A minibinder against serine/threonine protein phosphatase 1

The target was serine/threonine protein phosphatase 1 from Enterobacteriaceae.

Target sequence: MKQPAPVYQRIAGHQWRHIWLSGDIHGCLEQLRRKLWHCRFDPWRDLLISVGDVIDRGPQSLRCLQLLEQHWVRAVRGNHEQMAMDALAFQQMSLWLMNGGDWFIALADNQQKQAKTALEKCQHLPFILEVHSRTGKHVIAHADYPDDVYEWQKDVDLHQVLLRCTGNSGHYHLFFF

Starting binder: MKRQKIEIANPDSPGEILEFDVVELEVAKISDELYFLRVLEESGERVIVFVTKKQLEAAIEKFNS

Co-folded model of the target and the binder:
Amino acid sequence: MKQPAPVYQRIAGHQWRHIWLSGDIHGCLEQLRRKLWHCRFDPWRDLLISVGDVIDRGPQSLRCLQLLEQHWVRAVRGNHEQMAMDALAFQQMSLWLMNGGDWFIALADNQQKQAKTALEKCQHLPFILEVHSRTGKHVIAHADYPDDVYEWQKDVDLHQVLLRCTGNSGHYHLFFF
Amino acid sequence: MKRQKIEIANPDSPGEILEFDVVELEVAKISDELYFLRVLEESGERVIVFVTKKQLEAAIEKFNS
Repeated sequence: MKQPAPVYQRIAGHQWRHIWLSGDIHGCLEQLRRKLWHCRFDPWRDLLISVGDVIDRGPQSLRCLQLLEQHWVRAVRGNHEQMAMDALAFQQMSLWLMNGGDWFIALADNQQKQAKTALEKCQHLPFILEVHSRTGKHVIAHADYPDDVYEWQKDVDLHQVLLRCTGNSGHYHLFFF
Repeated sequence: MKRQKIEIANPDSPGEILEFDVVELEVAKISDELYFLRVLEESGERVIVFVTKKQLEAAIEKFNS
């Protein structure tokens, strides 16, 4: 944790047709694919914002991690991304493996290289995203950060449809704005 | 102009095939294994579906046949 990390990043909401907010993905790419199909998501015009925790537990963590590199995705850093970065940087894997990081050791060598590269880029993920739209400013943060502004996030109000669902293990939320 | 159809597995109901009459087909690569297909149908509507590499290869093979 010696490298400086951005505290927040600002997004000009008017640049996008629709801005969709996703809850924890945890490697569940197939569920994400179905939600994007349902909302008619257009990666040429729409933005997907993730609240972090895109990896671990679920079966397709590497593929979910690779989504973070796309121009149509923004994310805040989650606990699981930080845990993975710390594990690789300090070669202390036990905490990560206890929390669903076993997918990494199951990867072939070339895929492990891809995962390491993508995880190193997570050091550039902000802890807070601010979305500026015609209706105001909306703040998105992962709940466990020290500068957590949870009270500010409960009223994320973009011009799009907002869906909030409480998920169980293996489920995630896709918020439509 | 060449009339073409593309077949894509329904993301909502695995095992069901969706079929589209294609005017224009665009592909956006996400990774080595993942792609978006953007299909312009004869109706003028656009359909966008998130596909695997295998699904893309199958769709392109039929589209060019």

All structures and outcomes here were computed, and none has been tested by experiment.

Glu33Trp in the binder gave a likely poorer binder than the starting design. The glutamate, in a loop, had formed a salt bridge with target Arg63, which a neutral indole cannot replace. The variant could not be placed reliably on the target and was dropped.

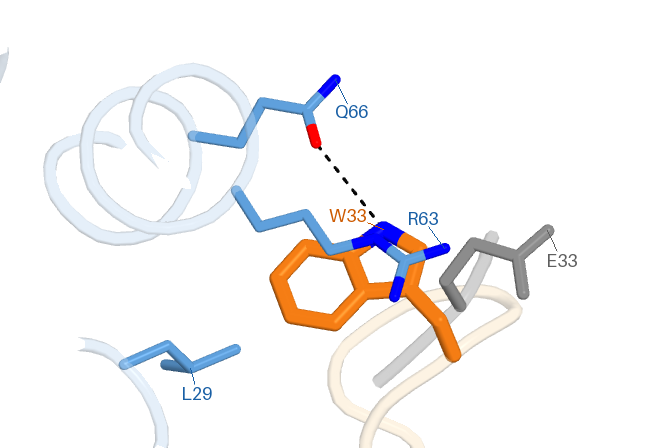
Glu33Trp near target Leu29, Arg63 and Gln66, with the old side chain gray, the new one orange and target residues blue. These views use one predicted model apiece and draw its polar contacts as dashes; some don't hold up in repeat predictions, and the text doesn't count them.

Modeling suggested that, upon Arg38Tyr, the binder lost affinity. From the fourth strand, the arginine had paired with target Asp42 and lain against Trp44. Tyrosine left the binding mode uncertain, perhaps for want of that positive charge.

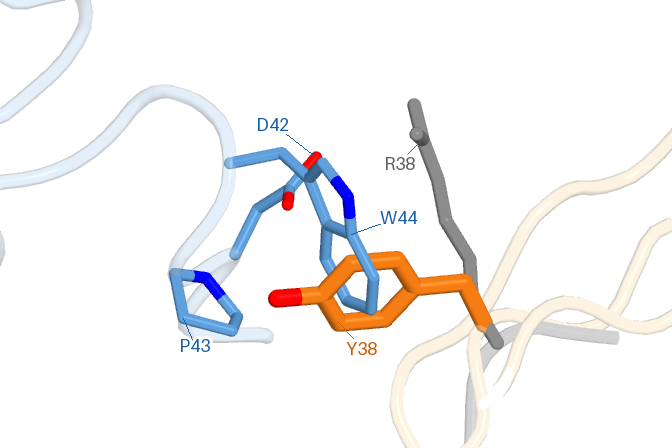
Arg38Tyr laid onto the earlier pose, with target Asp42, Pro43 and Trp44.

Leu34Ala was a large predicted gain for binding. The leucine, also on the fourth strand, had touched target Leu29 and Arg63, whereas alanine made no consistent contact. The binder shifted: its Asp12 paired with target Arg33, Glu26 met Trp44 and Ala28 met Pro43. Binder Pro11 and Leu18 left Trp37, and Ile30 lost a backbone hydrogen bond to Gln70. A bulky hydrophobic side chain here may have hindered a better fit. This became the working design.

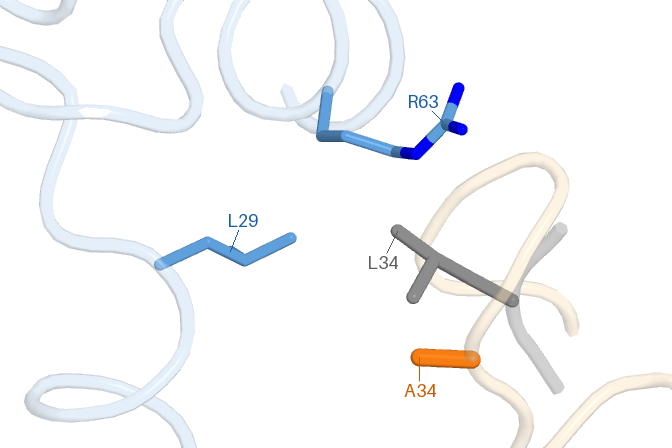
Leu34Ala beside target Leu29 and Arg63.

Carrying Ser31Tyr, the binder was probably much weaker than the working design. The serine, on the third strand, had sat against target Arg63 and Gln66. With tyrosine no dependable placement emerged, suggesting too little room for a ring.

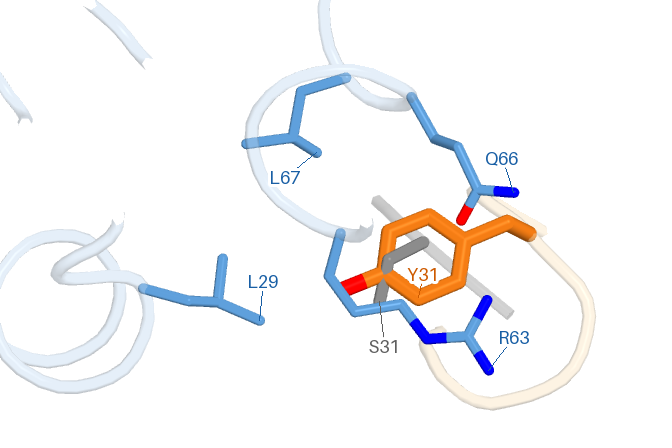
Ser31Tyr among target Leu29, Arg63, Gln66 and Leu67.

Once Glu33Thr was in the sequence, predicted affinity was far lower. In the working design the glutamate still rested against target Arg63, though without the salt bridge. Threonine, shorter and neutral, left the complex poorly defined.

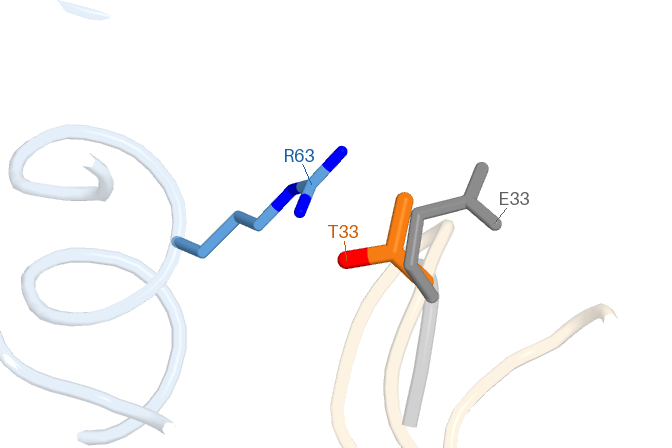
Glu33Thr next to target Arg63.

Lys29Tyr/Ile30Thr made for a likely much poorer binder. On the third strand, Lys29 had touched target Gln70 and made a backbone hydrogen bond to Trp72, while Ile30 lay against Leu29 and Trp72. The variant had no trustworthy pose. A polar threonine may suit that hydrophobic patch badly, but the two edits could not be judged separately.

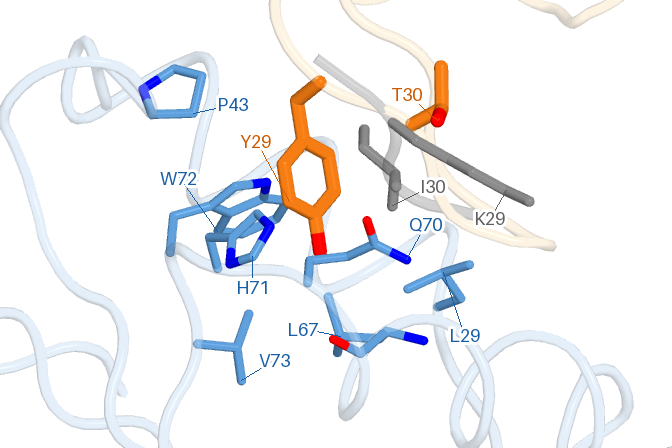
Lys29Tyr/Ile30Thr laid onto the earlier pose, with target Leu29, Leu67, Gln70 and Trp72 among the residues drawn.

With Glu33Gln, modeling indicated a large loss of affinity. Glutamine keeps nearly the shape of the glutamate that lay against target Arg63, yet the binder's position again became uncertain. Together with the tryptophan and threonine results, this pointed to the negative charge as the useful feature.

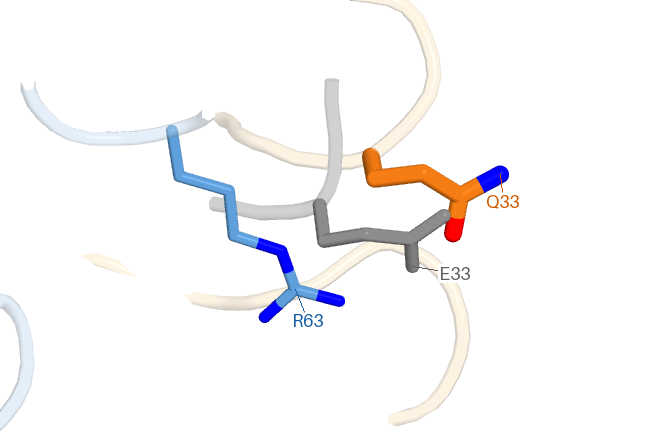
Glu33Gln beside target Arg63.

Ser31Val/Asp32Tyr was a large computed loss for binding. Ser31 had contacted target Arg63 and Gln66, and Asp32, in the adjoining loop, had hydrogen bonded to Gln66 through both backbone and side chain. No convincing complex remained. Larger, less polar residues probably fitted this polar surface poorly, though either edit could have been responsible.

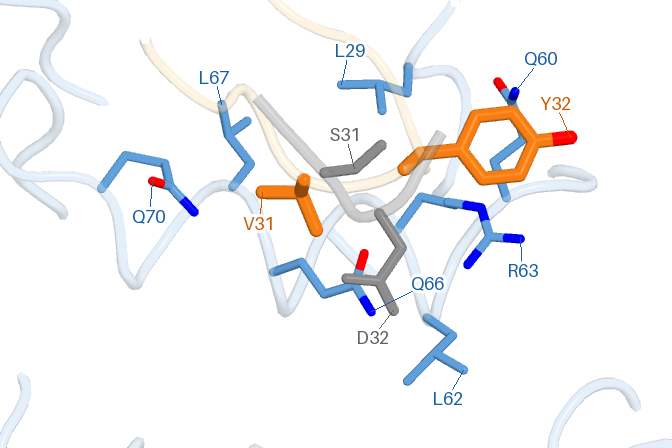
Ser31Val/Asp32Tyr laid onto the earlier pose, with target Arg63, Gln66 and their neighbors.

With Phe50Leu, the binder was probably far weaker than the working design. The phenylalanine, on the fifth strand, had rested on target Arg33, Leu36 and Trp37. Leucine gave no reliable arrangement, so hydrophobic character alone was apparently not enough.

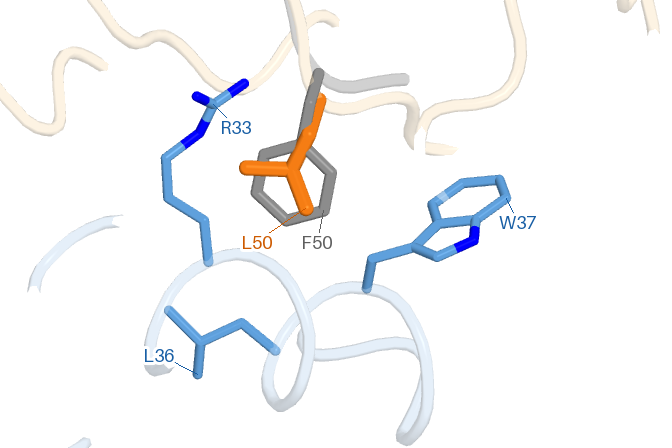
Phe50Leu against target Arg33, Leu36 and Trp37.

After Glu26Asp, predicted affinity was higher. Both side chains lay against target Trp44 from the third strand, so the contacts did not explain the gain. The edit entered the working design.

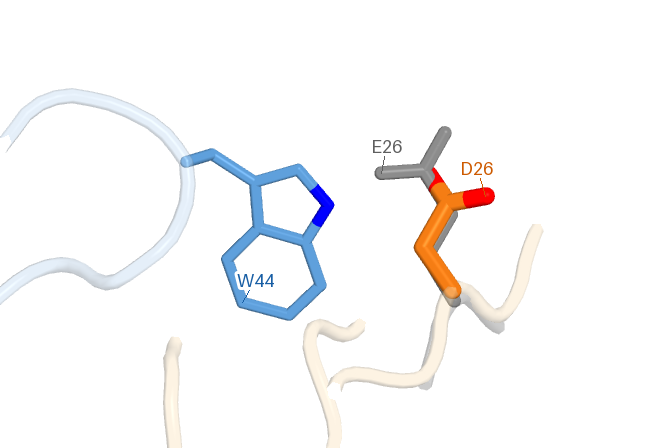
Glu26Asp beside target Trp44.

Ile8Val/Phe50Pro yielded a likely better binder. Position 8, on the first strand, had no lasting target contact with either residue. Proline kept the phenylalanine's contacts with target Arg33 and Trp37 but gave up Leu36. Binder Pro11 returned to Trp37, and Asp12 gained hydrogen bonds to Trp37 and His38, leaving both its salt bridge with Arg33 and an unfavorable approach to target Glu30. A rigid ring at position 50 may sit against Trp37 better than leucine did, but neither edit was tested alone. Both were kept.

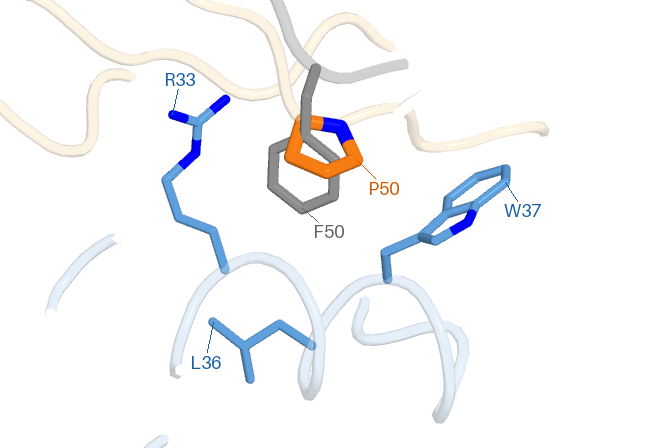
Phe50Pro with target Arg33, Leu36 and Trp37.

Modeling suggested that the binder retained its affinity upon Arg46His. The arginine, on the fifth strand, had formed a salt bridge with target Asp42 but also lain against the like-charged Arg45. Histidine held neither contact, and the lost attraction and repulsion may have canceled. The working design kept arginine.

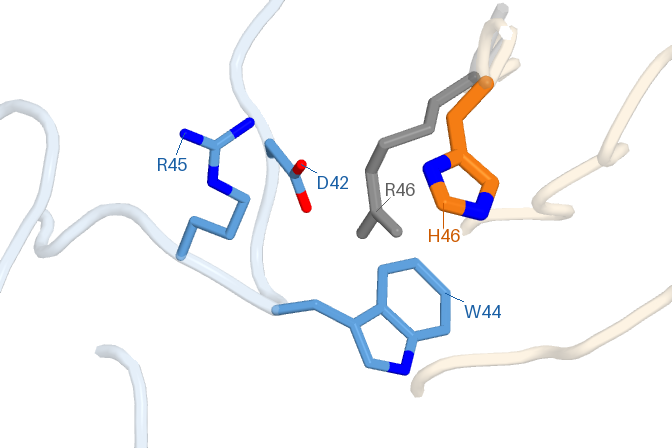
Arg46His near target Asp42, Trp44 and Arg45.

Val51Glu was a heavy predicted loss for binding. The valine, on the fifth strand, had only grazed target Arg33, and with glutamate the binder found no clear placement. So slight a contact did not account for the loss; the charge may have disturbed the binder's own packing.

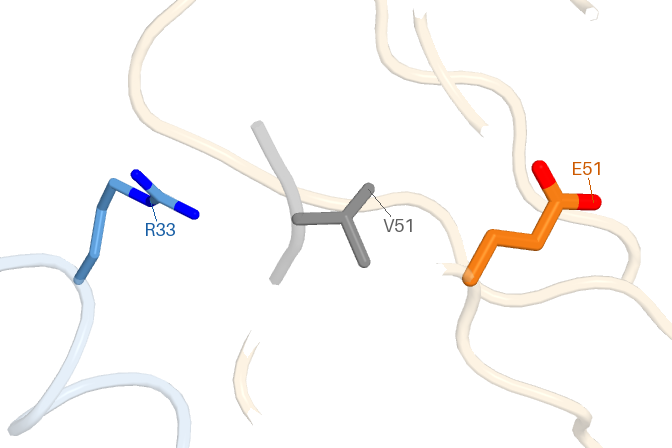
Val51Glu laid onto the earlier pose, near target Arg33.

Carrying Ala34Asp, the binder was probably stronger than the working design. Alanine had by now just brushed target Arg33. Aspartate contacted Leu29 and Arg33 and formed salt bridges with both Arg33 and Arg63, while binder Asp32 gave up its own bridge to Arg63. Binder Ile30 also met Leu67 and regained its backbone hydrogen bond to Gln70, and Ile48 reached Pro43. A short acid evidently suited the space between the arginines, and it was carried forward.

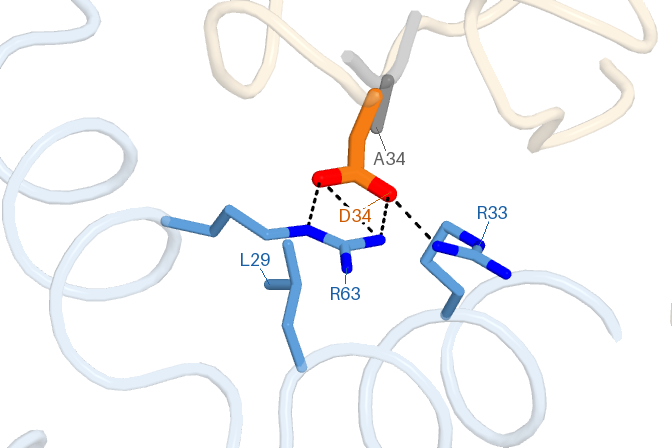
Ala34Asp among target Leu29, Arg33 and Arg63.

Once Pro11Glu was introduced, computed affinity was far lower. The loop proline had lain against target Trp37, whereas glutamate formed a salt bridge with Arg33. Binder Lys29 gained a backbone hydrogen bond to Trp72 and Phe36 reached Trp44, but these additions apparently could not offset losing proline's ring contact or its stiffening of the loop. The edit was dropped.

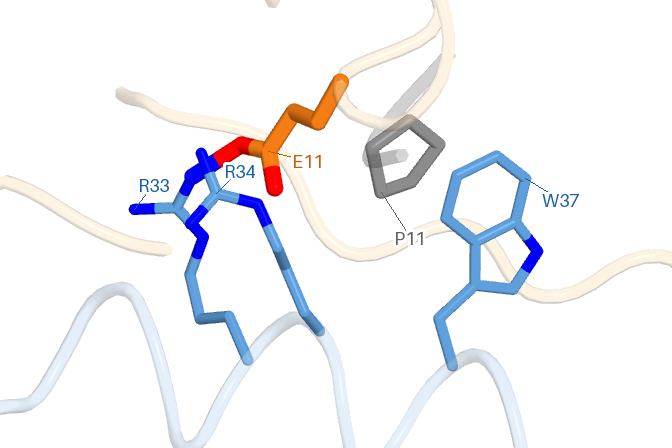
Pro11Glu near target Arg33, Arg34 and Trp37.

The best design overall carried Ile8Val/Glu26Asp/Leu34Asp/Phe50Pro. It was predicted to bind far better than the starting design, with a confidently modeled interface.

Final binder: MKRQKIEVANPDSPGEILEFDVVELDVAKISDEDYFLRVLEESGERVIVPVTKKQLEAAIEKFNS

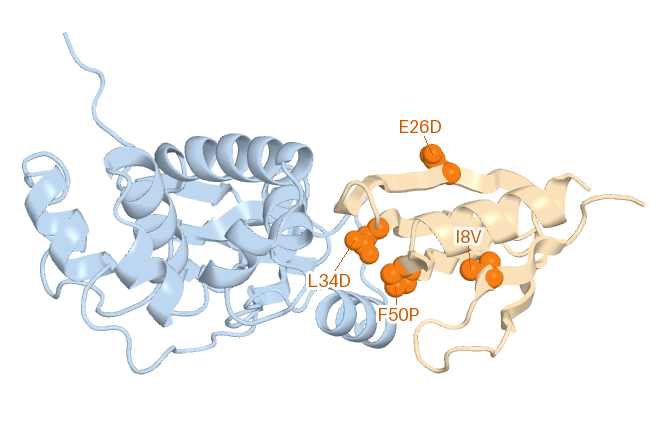
The final complex, with the target pale blue, the binder pale orange and side chains that differ from the start as orange spheres.

For this target, the predictions favored acidic residues facing Arg33 and Arg63: a short aspartate at binder position 34 to bridge both, and glutamate at 33 beside Arg63. Next to these, they favored the small polar Ser31 and Asp32 against target Gln66.

The target's exposed tryptophans were covered largely by nonpolar side chains. Binder Pro11, Leu18, Val49 and Pro50 lay against Trp37, with Asp12 hydrogen bonding to neighboring His38, and binder Ile30 and Phe36 met Trp72. Around Pro43 and Trp44 sat binder Ala28 and Ile48, while Trp44 also met Asp26, preferred to glutamate, and Arg38, preferred to tyrosine. Several of these positions were never varied, so their roles rest on modeled contacts alone.

The predictions argued against a neutral residue at binder position 33, bulk at 31, leucine at 34 or 50, and glutamate at 11 or 51. Nor was a salt bridge an automatic benefit: the one from position 46 appeared dispensable, and the one from position 11 came with a large predicted loss.